Q: One lysine stands out on this target's binding face, a long, positively charged side chain with leucines close by. The target is a HEAT repeat domain-containing protein from the TACK group, and the binder is a nanobody. What are the two sequences?

A: Both are numbered sequentially along the chain shown.
Target: MSHVETKIIDEVAKILYENYVKEKSYSIIDRLSRVTNKELAVSALYEALRGIRNEEERAKFKEFIDIITEKLEKNDIYQIKLLALKALSGGG
Starting nanobody: EVQLVESGGGLVQTGGSLRLSCTASGSISSFLAMGWYRQVPGTQYELVAGILSGITELYEDSVKGRFTISRDNAKNTLYLQMNSLKPEDTGMYYCAGRSRPSSKRSWGQGTQVTVSS

Predicted complex (target, then binder):
Amino acid sequence: MSHVETKIIDEVAKILYENYVKEKSYSIIDRLSRVTNKELAVSALYEALRGIRNEEERAKFKEFIDIITEKLEKNDIYQIKLLALKALSGGG
Amino acid sequence: EVQLVESGGGLVQTGGSLRLSCTASGSISSFLAMGWYRQVPGTQYELVAGILSGITELYEDSVKGRFTISRDNAKNTLYLQMNSLKPEDTGMYYCAGRSRPSSKRSWGQGTQVTVSS
């Protein structure tokens, strides 16, 4: 059983918004919105990390990936879908 | 561009129910994301509930189990059924959506929900 705090989801969504959605680079957000399991989600998150240049943002995003990898169950993708939705909504 | 109009807000007592409607001027069946947001003046907008890829219903923790989002594609209408309302649910409720990640997000003008003690 795992749950990522709303504060953390909101922070990561803002990072995705600033680095991808705001820059009109959408393929990774679309990929996140379509994942069907944890392994696909983690793979997509590592790809997203590659495009984040700010060191503090990268560190926060990597921390999130670690939480997902450690805490979420194999088929629990709700929090990843919520992340994608929040990133499309301007980080909120 | 698709226009969104909210309705169904009002004054209700704690424990009561309201159903919000969001009618679109065009097709909503292929929207990547649609949802309900709320704001108390002077605060940030918060997501209440959304539908991602037309299928996945997603809820903010504070409303999970009490609110249900749904849509009727034939009527181009998104709904929010709000049950077990609390004073904390008071705010202006907005419908917003986007057909694809690259699309400009459409916003409605809002409908007021006031929950009295």
């Amino acid at each position: 059983m795992s749950h990522v705090e709303t504060k953390i989801i909101d922070e990561v969504a803002k990072i995705l918004y600033e680095n991808y959605v705001k820059e009109k680079s959408y393929s990774i957000i679309d990929r996140l919105s379509r994942v069907t399991n944890k392994e696909l989600a983690v793979s997509a998150l590592y790809e997203a990390l590659r495009g984040i240049r700010n060191e503090e943002e990268r560190a926060k995003f990597k921390e999130f990936i670690d939480i997902i990898t450690e805490k979420l169950e194999k088929n629990d993708i709700y929090q990843i879908k919520l992340l994608a939705l929040k990133a499309l909504s301007g980080g909120g | 561009e698709v226009q969104l109009v909210e309705s169904g807000g009002g004054l209700v007592q704690t424990g009561g129910s309201l159903r919000l409607s969001c009618t679109a001027s065009g097709s909503i069946s292929s929207f990547l994301a649609m949802g309900w947001y709320r704001q108390v003046p002077g605060t940030q907008y918060e997501l209440v509930a959304g539908i991602l890829s037309g299928i996945t219903e997603l809820y903010e923790d504070s409303v999970k189990g009490r609110f249900t989002i749904s849509r009727d594609n034939a009527k181009n209408t998104l709904y929010l059924q709000m049950n077990s309302l609390k004073p904390e649910d008071t705010g202006m409720y907005y419908c917003a959506g986007r057909s694809r990640p690259s699309s400009k997000r459409s916003w409605g003008q809002g409908t007021q929900v006031t929950v009295s003690s």
The lysine is Lys81. In the starting model, the binder's Leu52, Thr56 and Leu58, all in CDR2, touch it. CDR1 and CDR3 reach the target's Leu88, Ser89 and Tyr26. All structures and binding effects discussed here are predicted, and none has been measured.

Q: The first trial makes two CDR2 mutations, L52I and L58F. Leu52 lies against the target's Ser33, Lys81 and Leu85, and Leu58 against Tyr78, Lys81, Leu82 and Leu85. What happens?

A: The double mutant ranks far worse, so the start remains the running best. The model finds no dependable placement, leaving no new contacts to compare. Phenylalanine's bulk may not suit the crowded spot at 58, but the two mutations can't be separated.

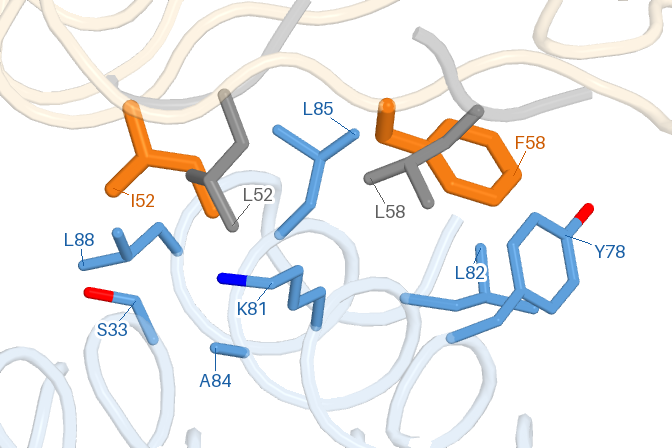
L52I and L58F, with old side chains gray, new ones orange and target residues, including Lys81 and Leu85, blue. Dashes in these pictures mark polar contacts in a single prediction; the description keeps to bonds found in a majority of the models.

Q: Next come T56V in CDR2 and R98N in CDR3. Thr56 touches Lys81, while the Arg98 side chain hydrogen-bonds to the backbone of Leu88 and lies against that residue. How does the pair do?

A: It is predicted to bind worse, and the running best stays. Again no reliable pose emerges. Asparagine is shorter than arginine and uncharged, so it may not replace what Arg98 does at Leu88.

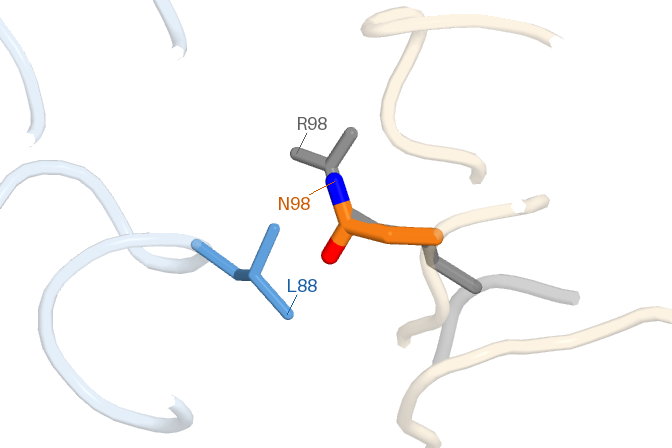
R98N beside the target's Leu88.

Q: Another trial on the starting design combines L58M with R98W. What becomes of the four contacts of Leu58 and the grip of Arg98 on Leu88?

A: The modelled interaction gets weaker, and the mutations are dropped. Yet Met58 keeps all four contacts, and Trp98 keeps its hydrogen bond to Leu88's backbone while adding Ser89. Elsewhere, the binder's Arg100 gains a salt bridge with Asp30, while Pro101 and Ser102 leave Tyr26. These contacts don't explain the result.

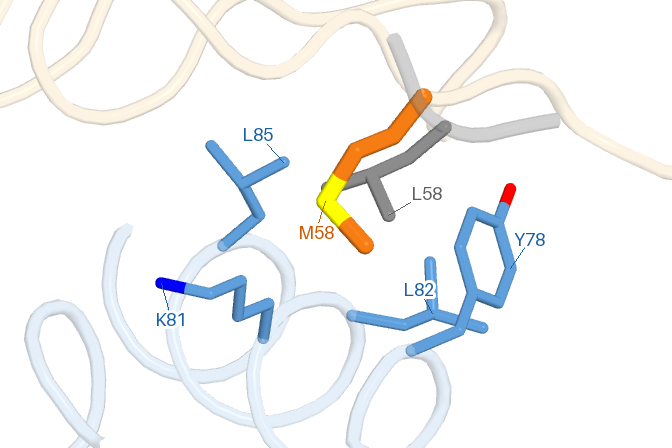
L58M with the target's Tyr78, Lys81, Leu82 and Leu85.

Q: L52S and T56M are tried together, still on the starting design. Leu52 touches Ser33, Lys81 and Leu85, and Thr56 touches Lys81. Does the swap of sizes work?

A: The pair ranks far worse, and the running best is unchanged. No trustworthy pose is found. Serine is small and polar, so it probably can't supply the greasy contact that Leu52 makes with Leu85.

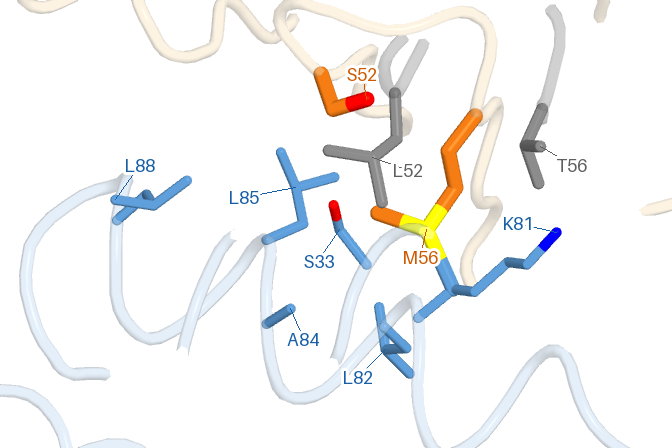
L52S and T56M near the target's Ser33, Lys81 and Leu85.

Q: Now Y59W in CDR2 and S102L in CDR3. Tyr59 hydrogen-bonds to Tyr78 through its own backbone, and Ser102 rests on Tyr26. What is the outcome?

A: Binding is predicted to be far weaker, so neither mutation is kept. The model has no settled pose to inspect. Since Tyr59's listed bond doesn't use its side chain, the contacts don't say why the pair fails.

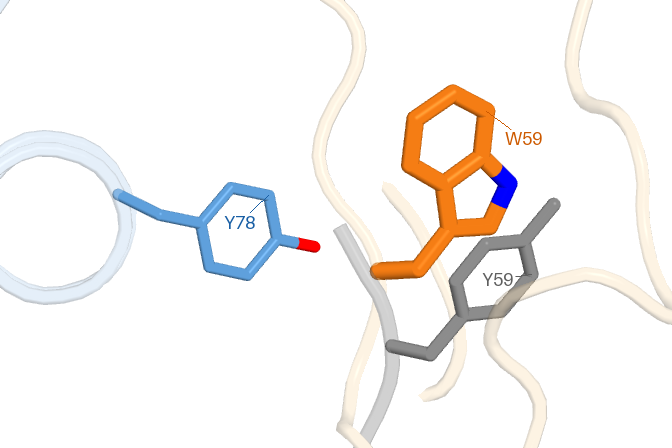
Y59W beside the target's Tyr78.

Q: The next trial joins M34I in CDR1 to R105L in CDR3. Met34 has no steady contact with the target. The Arg105 side chain hydrogen-bonds to the backbone of Ser89 and lies against it. What do the predictions say?

A: This pair ranks better and becomes the running best. Leu105 still lies against Ser89 but loses the hydrogen bond, and Ile34 touches nothing steadily. An uncharged, greasy side chain may suit position 105 because Leu88 is nearby, though the gain belongs to the pair.

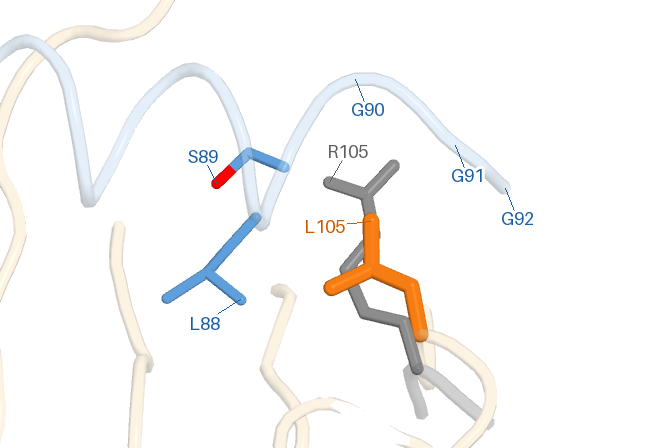
R105L near the target's Leu88, Ser89 and the glycines that follow.

Q: On that new running best, T56D in CDR2 is paired with S99D in CDR3. Neither Thr56 nor Ser99 now has a steady target contact. Do two added negative charges matter?

A: They are predicted to strengthen binding, and both are carried forward. Asp56 forms a salt bridge with Lys81, while Asp99 still has no steady contact. Opposite charges attract, which likely helps at 56, but no trial isolates either mutation. Nearby, Leu32 now reaches Tyr26, and Pro101 and Ser102 leave it.

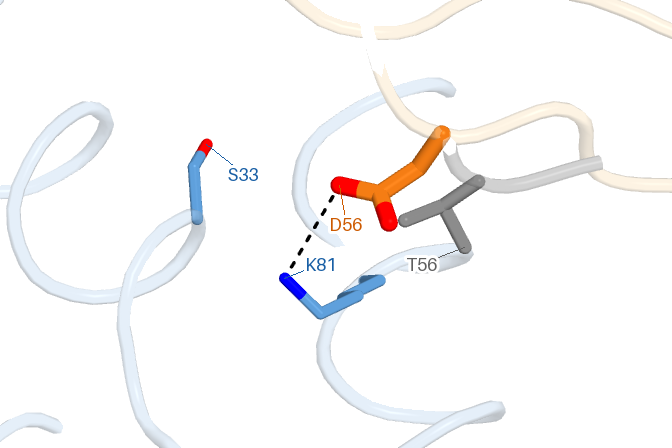
T56D with the target's Ser33 and Lys81.

Q: L52W and L105Y come next, placing aromatic rings in CDR2 and CDR3. Leu52 now touches Ser33, Lys81, Ala84 and Leu85, and Leu105 touches Ser89. How do they rank?

A: Far worse, so the running best holds. No convincing pose is available. Both new side chains are larger than leucine and may simply not fit, but the trial can't say which one does the harm.

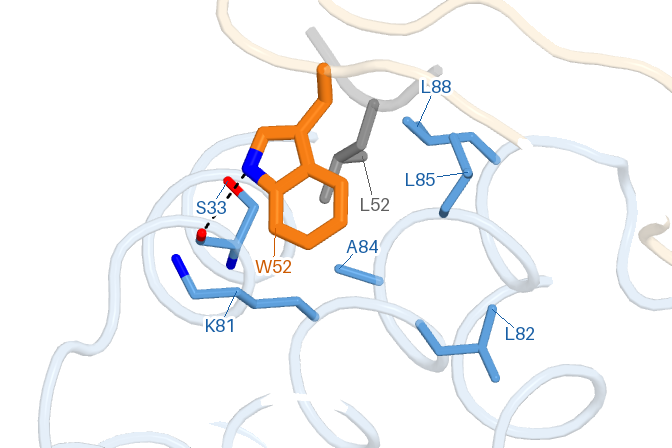
L52W near the target's Ser33, Lys81, Ala84 and Leu85.

Q: Then L58R, with S102A. Leu58 sits against Tyr78, Lys81, Leu82 and Leu85, while Ser102 only grazes the target's Lys24. What follows?

A: The modelled interaction gets much weaker, and both mutations are discarded. The pose is too uncertain to read. Arginine would bring a positive charge close to Lys81, a plausible source of repulsion.

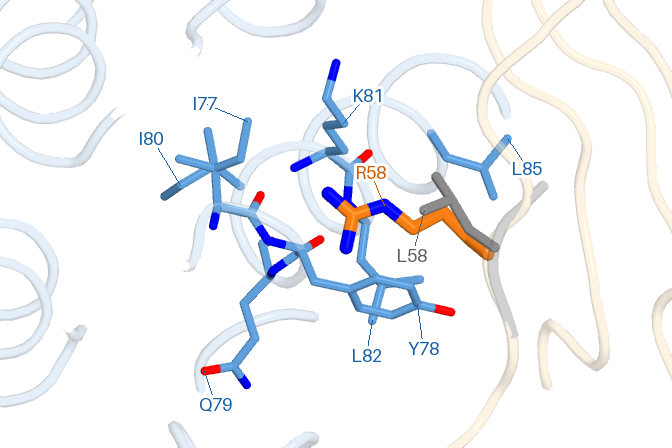
L58R, laid onto the earlier design's pose, near the target's Tyr78, Lys81 and Leu85.

Q: Two more CDR2 mutations are D56Y and Y59I. Asp56 holds Lys81 by contact and salt bridge, and Tyr59 bonds to Tyr78 through its backbone. Can the pair stand in for them?

A: It is predicted to bind far more weakly, and the running best stays. Tyr56 still touches Lys81, and Ile59 keeps the backbone bond. The salt bridge is gone, though, and its loss is a likely contributor. Leu58 also leaves Leu82, and Lys64 leaves Tyr78.

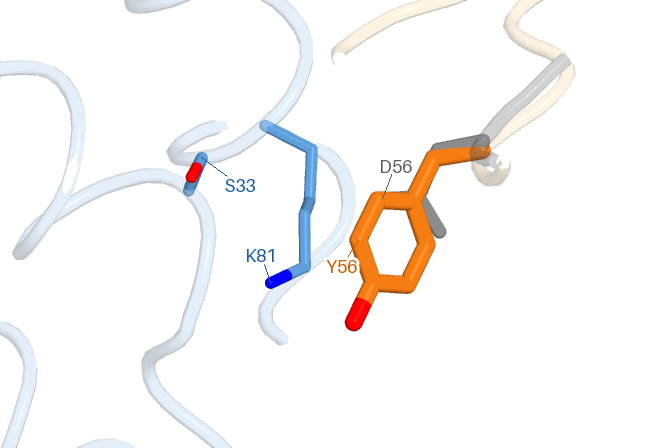
D56Y with the target's Ser33 and Lys81.

Q: A single mutation follows, L32I in CDR1. Leu32 touches the target's Tyr26 and Leu88. What does a side chain of the same size but different shape do?

A: It ranks better and is carried forward, with the credit its own. The whole pose shifts. Ile32 now rests on Asp30, the Tyr37 side chain hydrogen-bonds to Leu85's backbone instead of to Ser89, and Glu46 reaches Gly92. Isoleucine's different branching may let the binder settle differently, though no single contact accounts for the gain.

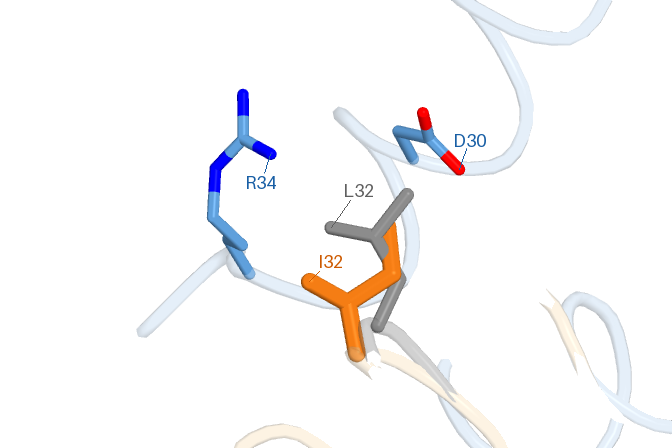
L32I near the target's Asp30 and Arg34, with the old binder laid onto the new pose.

Q: With Ile32 in the running best, P101R and S103K are tried in CDR3. Pro101 has no steady contact, and Ser103 only skims Tyr26. Is there an effect?

A: The pair ranks about the same, so the running best is left as it was. Arg101 finds no steady contact, and Lys103 is as marginal as the serine was. Side chains that hardly meet the target probably have little influence.

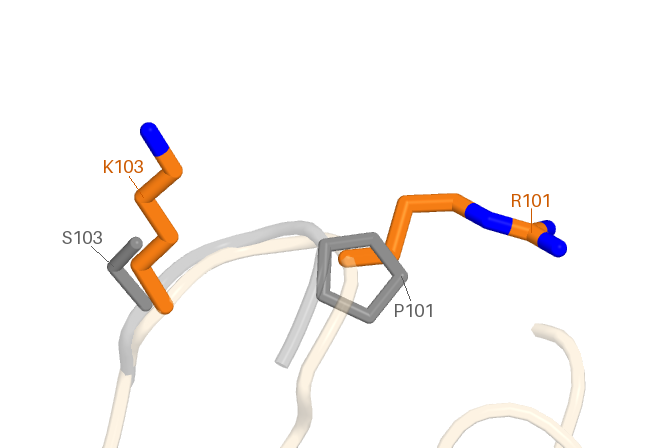
P101R and S103K, with no target residue close enough to be drawn.

Q: G50A in CDR2 and R98L in CDR3 are next. Gly50 comes just within reach of Leu85. Arg98 now lies against Tyr26 and Leu88 and forms a salt bridge with Asp30. What changes?

A: The prediction is far worse, and neither mutation is kept. Ala50 lies more firmly against Leu85, but Leu98 touches only Tyr26. Leucine has no charge to pair with Asp30, which probably costs binding. Glu46 also loses Gly92, and Asp56 no longer rests on Lys81.

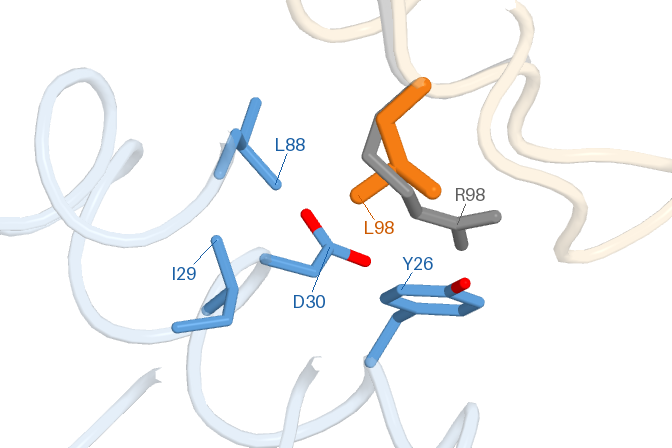
R98L near the target's Tyr26, Asp30 and Leu88.

Q: I32H in CDR1 now joins L105W in CDR3. Ile32 rests on Asp30, and Leu105 on Tyr26 and Leu88. How do these larger changes fare?

A: They rank far worse, and the running best survives. His32 makes only fleeting contact with Asp30, Ser33 and Leu88. Trp105 touches Leu88 and Ser89 but not Tyr26, and Tyr37 swings from Leu85 back to a hydrogen bond with Ser89. Tryptophan's size may force part of this change, though His32 could share the blame.

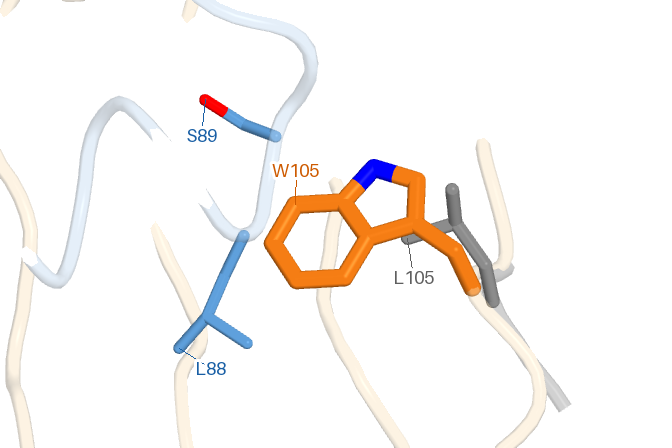
L105W near the target's Leu88 and Ser89, with the old binder laid onto the new pose.

Q: K104R and L105K are both in CDR3. Lys104 has no steady contact, while Leu105 touches Tyr26 and Leu88. Does a charge at 105 help?

A: The pair is predicted to bind worse, so Leu105 stays. The Lys105 side chain hydrogen-bonds to Ser89's backbone, but contact with Tyr26 and Leu88 is lost. The pose shifts, and Ile32 leaves Asp30. Trading greasy contact for a charged group is the likely cost, while Arg104 still touches nothing steadily.

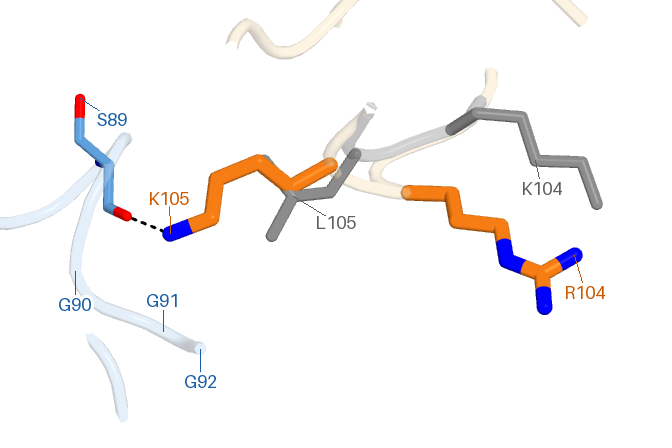
K104R and L105K near the target's Ser89 and the following glycines, with the old binder laid onto the new pose.

Q: L52W returns, this time with D56Y. Leu52 touches Ser33, Lys81 and Leu85, and Asp56 holds its salt bridge with Lys81. Is this combination any different?

A: It is predicted to weaken binding greatly, and the running best stands. No firm pose is found. Tyrosine carries no negative charge to pair with Lys81, which may contribute alongside tryptophan's bulk.

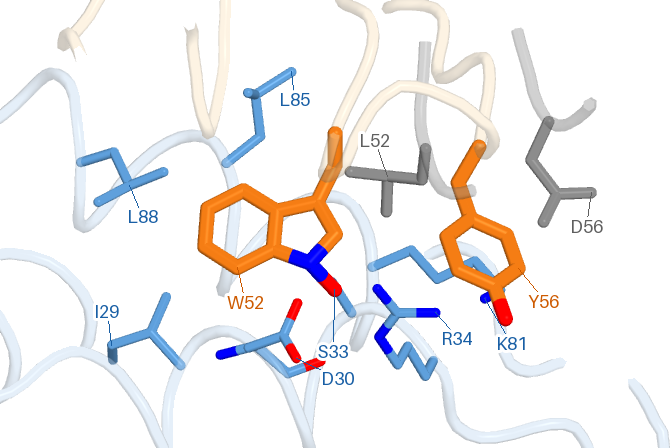
L52W and D56Y near the target's Ser33, Lys81 and Leu85.

Q: D56T is paired with K104R. The first restores the original threonine opposite Lys81, and the second changes a residue without steady contact. What is the effect?

A: The double mutant ranks far worse and is set aside. Thr56 hardly meets Lys81, and Arg104 meets nothing steadily. Losing the salt bridge is the likeliest reason. Ile32 also leaves Asp30, and Tyr37 trades Leu85 for a hydrogen bond to Ser89.

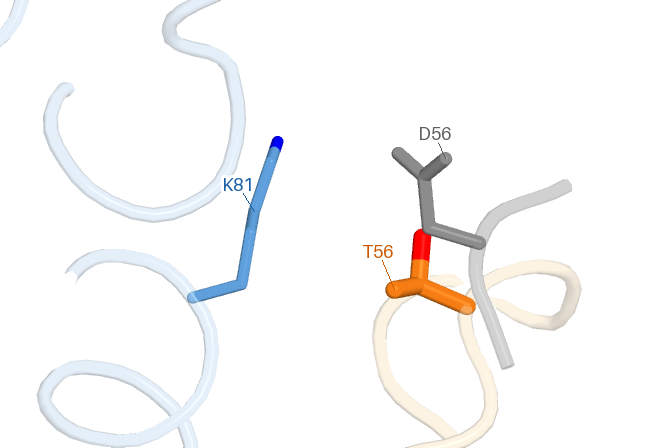
D56T beside the target's Lys81.

Q: In CDR2, G50R is tried with Y59W. Gly50 just brushes Leu85, and Tyr59 makes its backbone bond to Tyr78. Is there room for both?

A: Apparently not, since the modelled interaction becomes far weaker and the running best is kept. No pose can be trusted. Arginine is much larger than glycine and may crowd the target at 50, though Trp59 may also contribute.

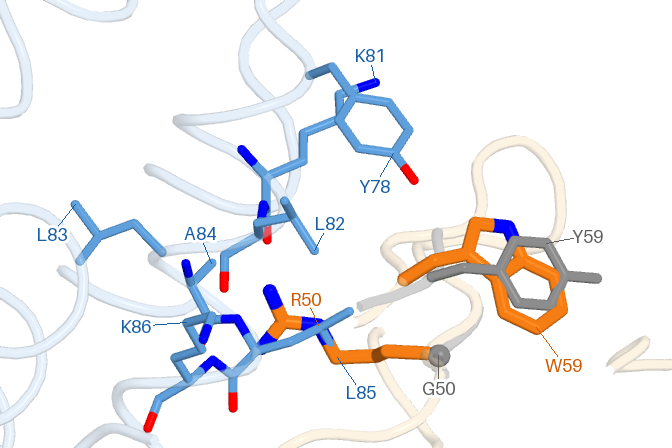
G50R and Y59W, laid onto the earlier design's pose, near the target's Tyr78, Leu85 and Lys86.

Q: L52F and L58M alter the two CDR2 leucines together. Leu52 touches Ser33, Lys81 and Leu85, and Leu58 touches Tyr78, Lys81, Leu82 and Leu85. What is the verdict?

A: The pair ranks far worse, and the running best is unchanged. The pose isn't dependable. Phenylalanine may be too bulky at 52, but Met58 changes at the same time, so the blame stays shared.

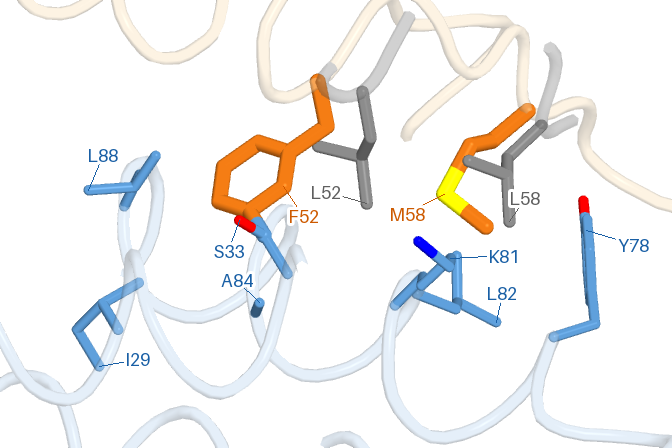
L52F and L58M near the target's Ser33, Tyr78 and Lys81.

Q: Which design is the overall best?

A: It is the one reached with L32I, which also carries M34I, R105L, T56D and S99D. It is predicted to bind far better than the start.
Final nanobody: EVQLVESGGGLVQTGGSLRLSCTASGSISSFIAIGWYRQVPGTQYELVAGILSGIDELYEDSVKGRFTISRDNAKNTLYLQMNSLKPEDTGMYYCAGRDRPSSKLSWGQGTQVTVSS

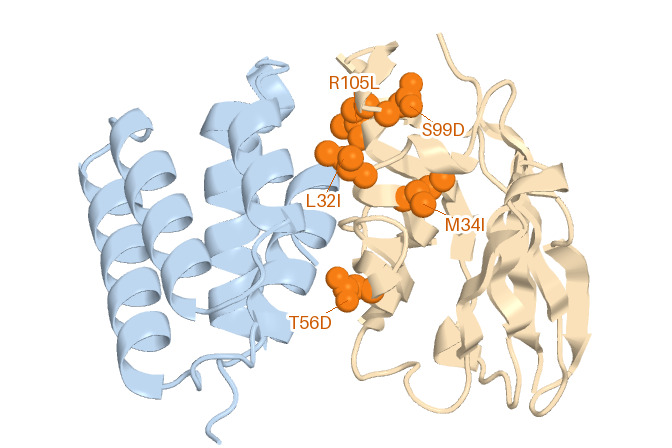
The whole final complex, with the target pale blue, the binder pale orange and the changed side chains as orange spheres.

Q: What does this target want from a binder?

A: The predictions favor leucines at 52 and 58, where CDR2 meets Lys81 and Leu85. Every replacement tried there ranks worse or far worse, though always with a partner mutation. At 56 they favor a negative charge to pair with Lys81: aspartate arrives in a winning pair, and the pairs that remove it rank far worse.

In CDR3, arginine looks best at 98, where it can pair with Asp30; asparagine, tryptophan and leucine all appear in losing pairs. Position 105 seems to want leucine against Tyr26 and Leu88, rather than a positive charge or a large ring. In CDR1, isoleucine at 32 has the clearest support, because it was tested alone.

Glycine at 50 and tyrosine at 59 are best left alone, although the contacts don't explain why Tyr59 matters. Positions 101 and 103 appear tolerant, at least when changed together to positive residues. The main things to avoid are bulky rings in place of the leucines at 52 and 105, a positive charge at 58, and the loss of the charges at 56 and 98.